The target is an HTH-like domain-containing protein from Bacillota.

Target sequence: MRSSYYDSKNKQESNRARENKELTEKIKEIHLKSSKRYGAPKIHEALKKASYVVSEKRVQRLMKKAGIRSIITKK

Starting minibinder sequence: PPIYRHLRIRIRREGGRYRVTIRPADEHLSAPTPRRAVYDVIDVILDLRALGEYPGPNAEVESPDADDPDIRTIMREIRRYLQ

All structures here are modeled, and every effect on binding is a computed estimate, untested by experiment.

Our first mutant, D26R/Y39F/E77F, appears to impair predicted binding. Binder D26 lies against target S55 and K57, so arginine there may be repelled by the lysine. Binder Y39 rests on target Y5 and Y6, while E77 only grazes the target. The mutant cannot be placed reliably, and the starting sequence remains our working design.

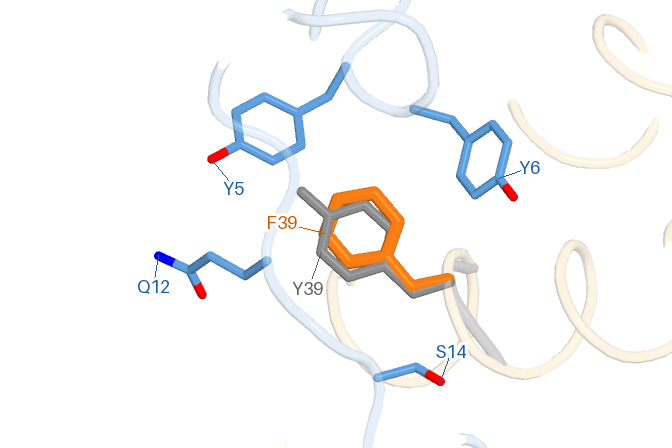
Binder Y39F overlaid on the earlier pose near target Y5 and Y6, with the old side chain gray, the new one orange and target residues blue. Only one of the repeated predictions is pictured each time, with dashes for its possible hydrogen bonds; the text follows the consensus of the predictions, so the two can differ.

The E27F/R35Y mutant shows poorer predicted binding. Binder E27 forms salt bridges with target R16 and R61, which phenylalanine cannot make, and binder R35 leans on target Y5. Losing the acid is a plausible cause, though the new pose is uncertain.

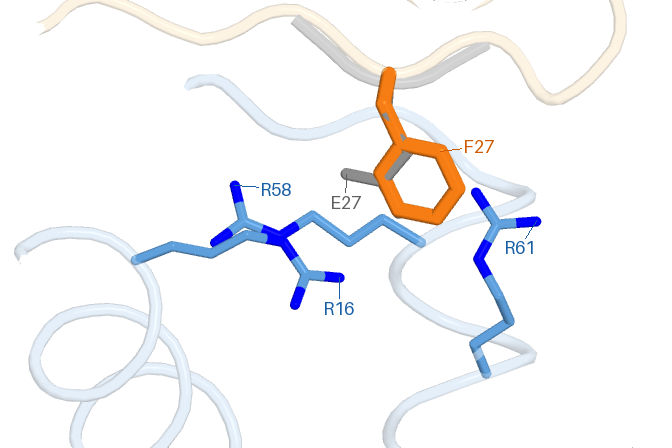
Binder E27F overlaid on the earlier pose, beside target R16, R58 and R61.

Next we evaluate Y39L, E60T and E77K, which together help predicted binding. The binder shifts: position 39 leaves target Y5 and Y6, and binder R35 also leaves Y5. None of the new side chains holds a steady contact, so the contacts do not explain the gain. All three changes enter the working design.

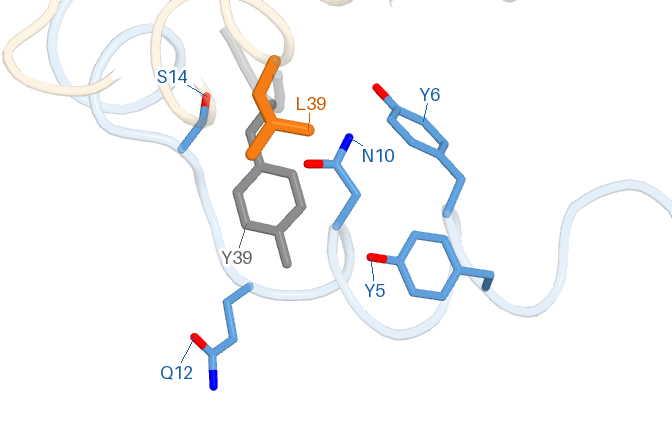
Binder Y39L with target Y5, Y6, Q12 and S14.

Against this target, P24Q/E27D/D40Q is predicted to be a far worse binder than the working design. The binder's P24 backbone hydrogen-bonds to target K57, and its D40 brushes target R16. No dependable pose emerges, but the shorter acid at binder position 27 may struggle to bridge target R16 and R61.

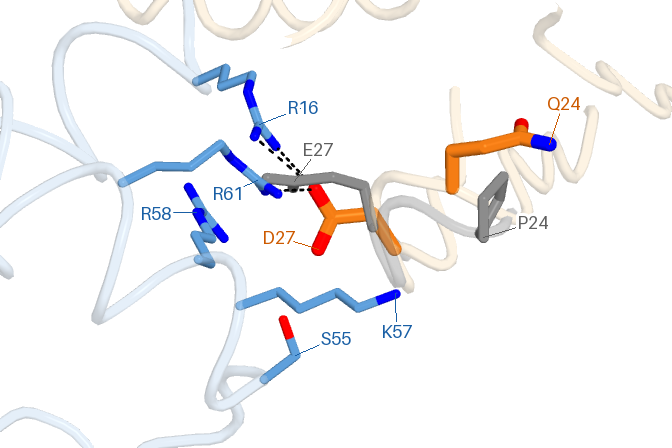
Binder E27D and P24Q near target R16, K57 and R61.

With I42V, L46D and L51G, the modeled binder falls far short of the working design and has no clear placement. Binder I42 and L46 have little or no target contact, whereas L51 nestles against target R61, K64 and K65. Glycine removes that side chain and may also weaken the helix.

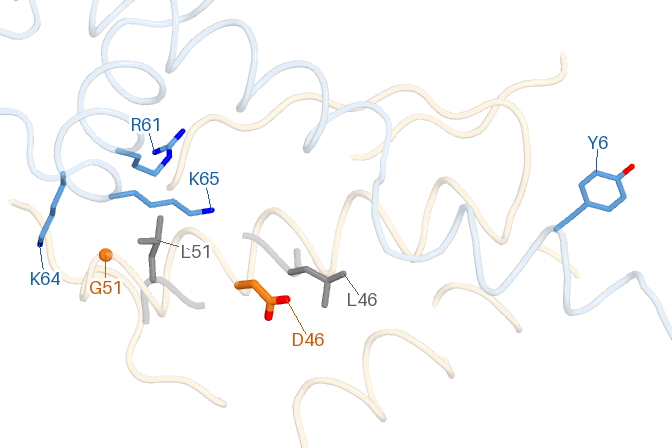
Binder L51G and L46D with target Y6, R61, K64 and K65.

A25G/L46K/E53A appears to impair predicted binding severely, leaving the pose unresolved. Target R61 takes a backbone hydrogen bond from binder A25 and a salt bridge from binder E53, so a looser loop and a missing acid could both weaken the hold on it. Binder L46 only skims target Y6.

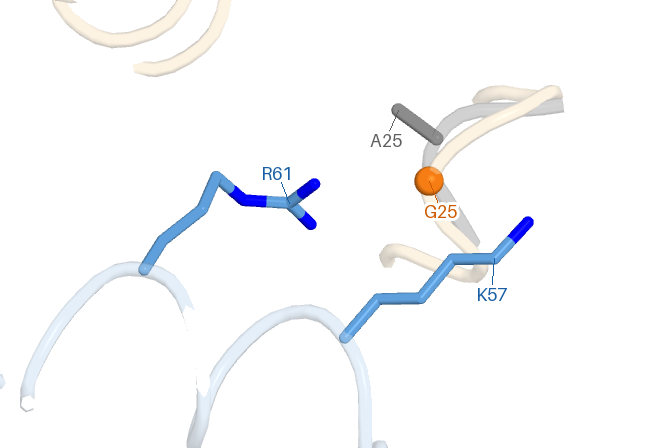
Binder A25G overlaid on the earlier pose, near target K57 and R61.

The P1M/R36E/V44A mutant shows better predicted binding. Where binder R36 hardly reaches target S14, E36 hydrogen-bonds to target N15, and binder D40 gains hydrogen bonds to the target backbone at N15 and R16. Position 44 still touches target R16, and position 1 still grazes target K64. The new bonds may outweigh some packing lost by binder D26 and E27. We carry all three changes forward.

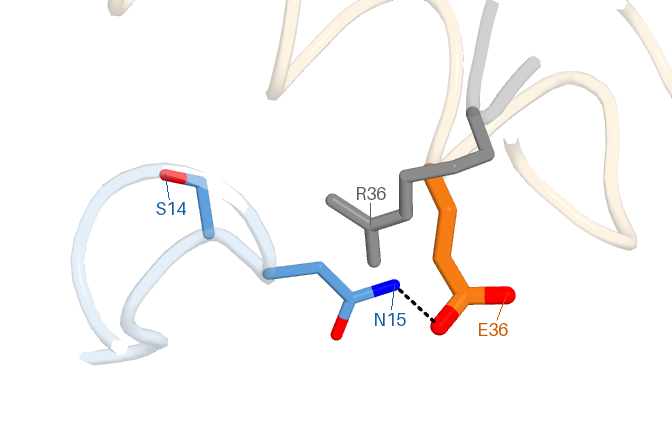
Binder R36E beside target S14 and N15.

We then evaluate D43S with L51M, which hurts predicted binding badly. Serine keeps hydrogen bonds to target R16 but gives up the aspartate's salt bridge. Methionine covers the same target residues as leucine, while binder D47 gains a bond to target N20 and loses packing against K65. The missing charge pair is one likely cost.

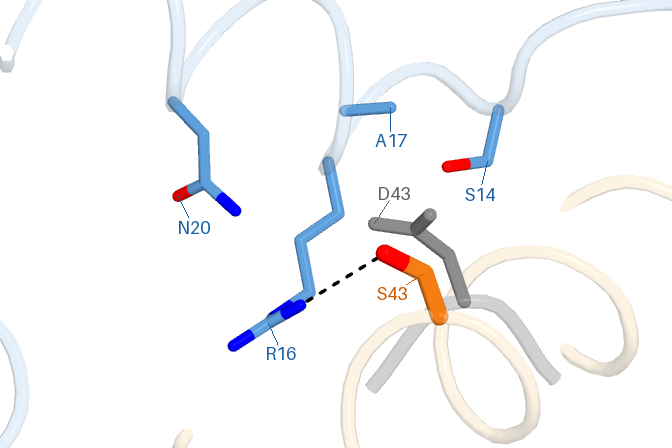
Binder D43S among target S14, R16, A17 and N20.

D47E/Y81F is predicted to be a better binder than the working design. Glutamate, one carbon longer, keeps the salt bridges to target R16 and K65 and adds a hydrogen bond to target N20, although binder D43 loses its backbone bond to R16. Position 81 has no lasting contact before or after, so extra reach at 47 is the likelier explanation, without being isolated. Both changes stay.

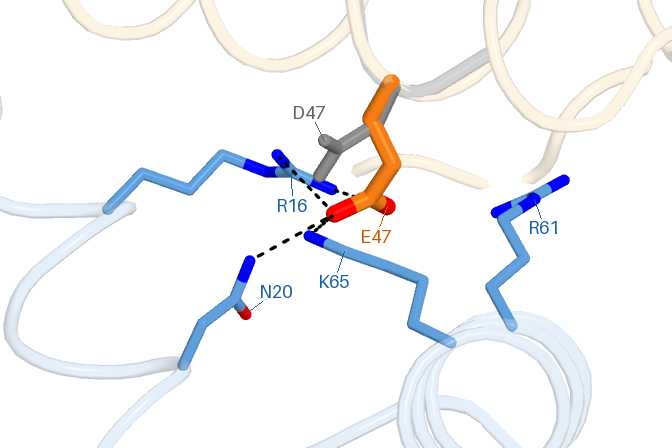
Binder D47E with target R16, N20, R61 and K65.

Given Y4E, A44M and E53D, the modeled binder greatly underperforms the working design. The shorter D53 keeps a salt bridge to target R61 but loses its packing there and the bridge to target K64. Position 4 loses its faint contacts. Binder M44 still meets target R16, but binder D43 no longer pairs with that arginine, perhaps because of crowding.

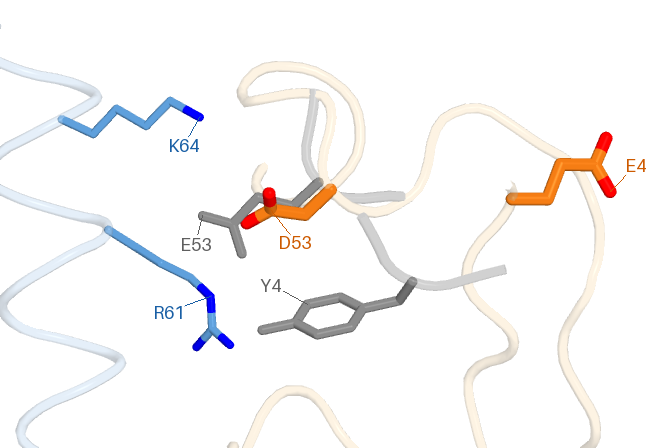
Binder E53D and Y4E near target R61 and K64, with the earlier binder overlaid on the new pose.

M1P/E14R/E36R appears to impair predicted binding sharply. Position 36 loses its hydrogen bond to target N15, and none of the new residues steadily touches the target. The pose moves, breaking the links from binder R35 to target Q12 and binder D43 to target R16. Added positive charge may suit this basic site poorly.

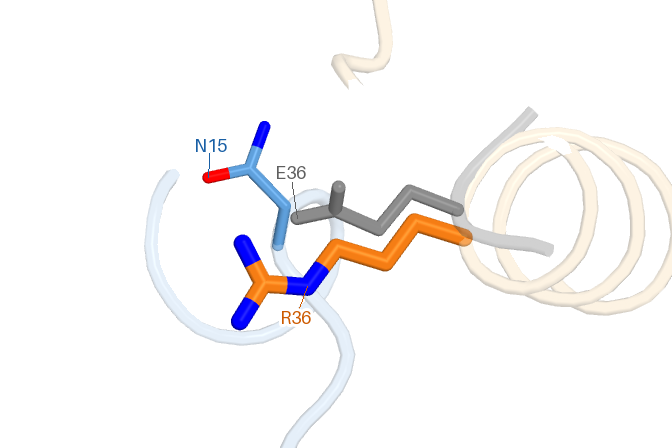
Binder E36R beside target N15.

The E36R/E47D/P57G mutant shows much poorer predicted binding. Binder R36 bonds to the backbone of target E13 instead of to N15, and binder D47 keeps both salt bridges but misses target N20. Binder position 57 has no steady contact either way, though glycine could loosen its loop.

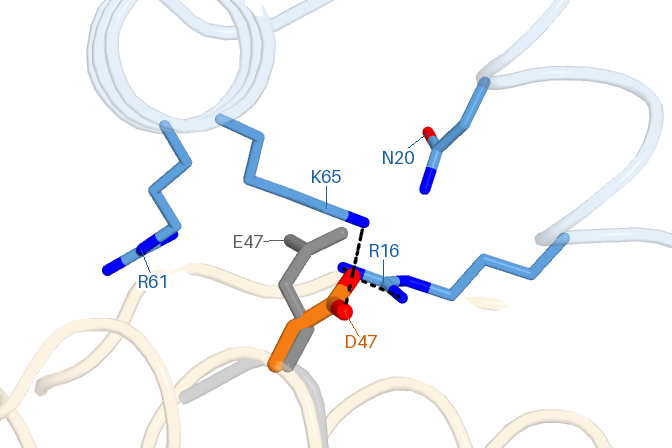
Binder E47D with target R16, N20, R61 and K65.

Now we evaluate L39Y, E47D and L51M, which greatly hurt predicted binding. Binder L39 has by now settled against target S14, which tyrosine scarcely touches. The shorter acid at 47 loses the bond to target N20 and the packing against K65, while methionine keeps leucine's partners.

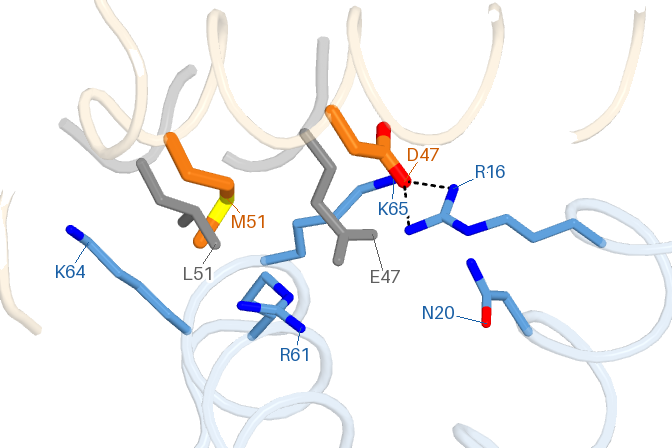
Binder E47D and L51M near target R16, N20, K64 and K65.

For this target, L39R/L48Q/L51M is expected to be a far worse binder than the working design. Binder R39 stays against target S14 and adds a bond to the Q12 backbone, and M51 keeps its neighbors. But polar Q48 nearly loses the contact that leucine makes with target R61, and hydrogen bonds from binder R35 to target Q12 and binder E47 to target N20 disappear.

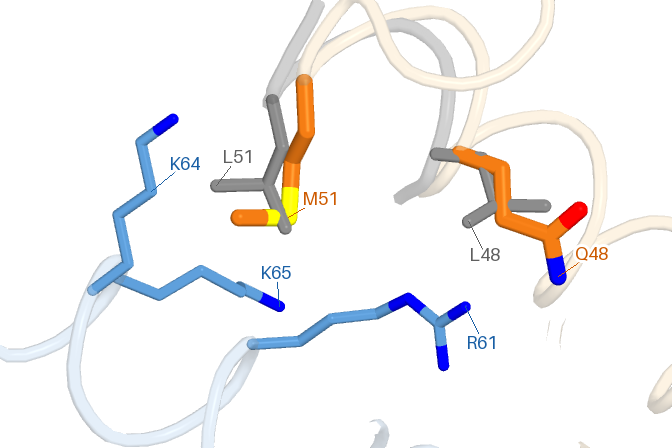
Binder L51M and L48Q with target R61, K64 and K65.

With P2W, A25Y and D40Q, the modeled binder trails the working design by a wide margin, with no trustworthy pose. Binder P2 has no steady contact, but the A25 backbone bonds to target R61, and binder D40 bonds to the backbone of target N15 and R16. A longer, neutral glutamine may fit that spot poorly.

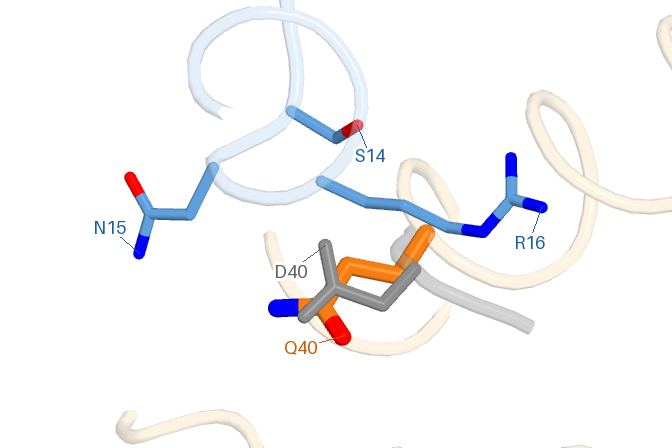
Binder D40Q beside target S14, N15 and R16.

R5P/D43S appears to impair predicted binding. Binder position 5 holds no contact either way, while serine replaces the salt bridge to target R16 with a hydrogen bond and packing. Binder E36 also lets go of target N15. Both mutants carrying S43 fare worse, suggesting that the charge matters.

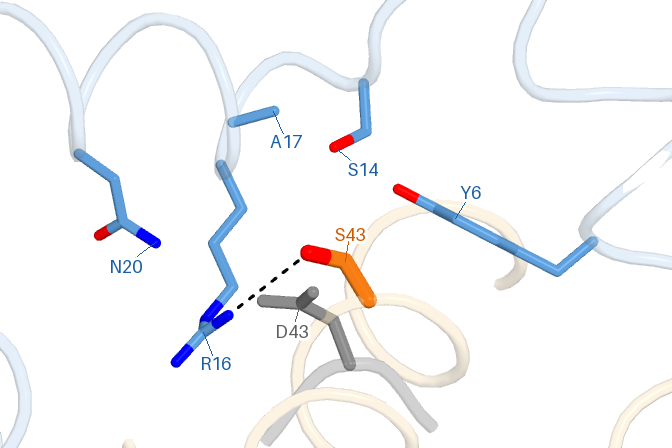
Binder D43S near target S14, R16, A17 and N20.

The E27Y/L39I/E47R mutant shows far poorer predicted binding and cannot be placed with confidence. It alters the leucine touching target S14 and removes two acids that between them pair with target R16, R61 and K65. Arginine at 47 probably faces repulsion there.

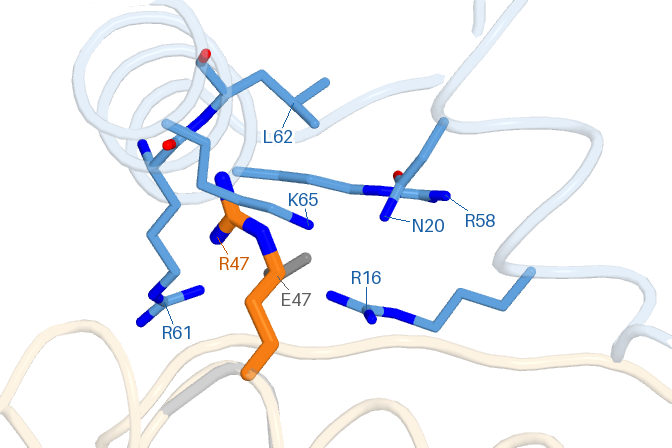
Binder E47R overlaid on the earlier pose, among target R16, N20, R61 and K65.

We evaluate E47D and L51M as a pair, and they hurt predicted binding. Position 47 again loses its bond to target N20 and its packing against K65, while position 51 keeps its contacts. The drop is smaller than when L39Y accompanies this pair, which suggests that leucine suits position 39 better than tyrosine.

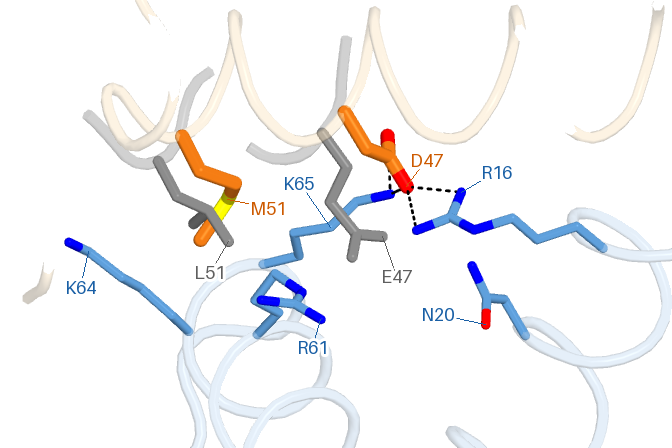
Binder E47D and L51M with target R16, N20, R61 and K65.

M1P/E47D/L51M is predicted to be a worse binder than the working design. Proline grazes target K64 just as methionine does, and position 47 suffers the same losses. New packing of binder D26 on target S55 and binder I42 on target Y6 does not appear to compensate.

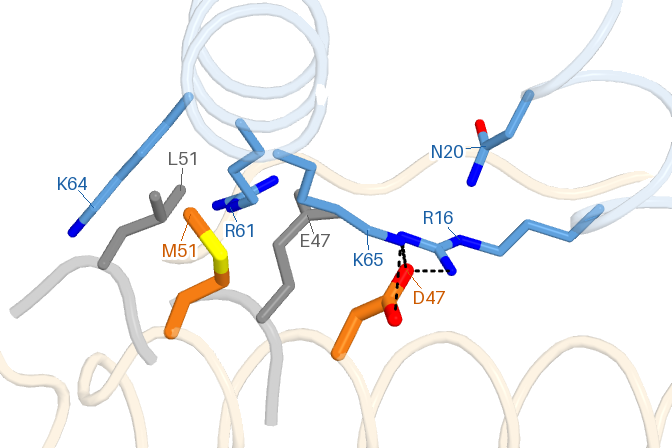
Binder E47D and L51M beside target N20, R61, K64 and K65.

The best design overall therefore carries P1M, R36E, Y39L, V44A, D47E, E60T, E77K and Y81F. It is predicted to bind far better than the start, with a confidently modeled interface.

Final sequence: MPIYRHLRIRIRREGGRYRVTIRPADEHLSAPTPREAVLDVIDAILELRALGEYPGPNATVESPDADDPDIRTIMRKIRRFLQ

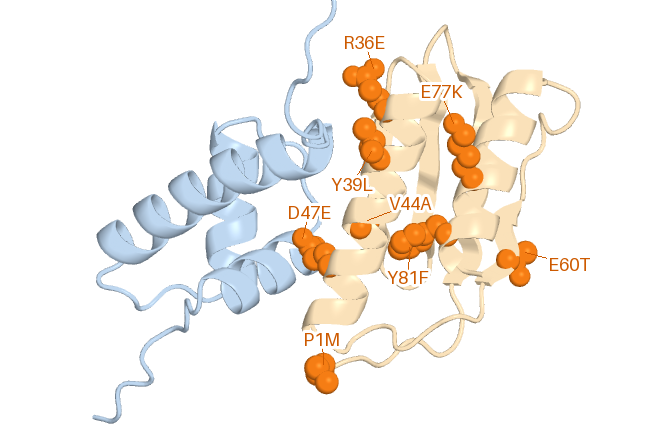
The final complex, with the target pale blue, the binder pale orange and side chains that differ from the start as orange spheres.

So what does this target want? The predictions favor acids facing its arginines and lysines. Binder E27, D43 and E47 all pair with target R16, while E27 and E53 engage target R61, E53 reaches K64, and E47 reaches K65. Length seems to matter too: glutamate is favored over aspartate at 27, 47 and 53. Binder E36 and D40 add hydrogen bonds around target N15, and the backbone of binder residues 24 to 26 bonds to target S55, K57 and R61.

Around those polar contacts, the predictions favor leucine at 39 against target S14, a small alanine at 44 against target R16, and leucines at 48 and 51 against the target's long basic side chains. Because the changes come in groups, each preference is an inference. The models argue against neutralizing or reversing the interface acids, shortening those glutamates, adding bulk at 44, or replacing the leucines, even with a methionine at 51 that touches the same target residues.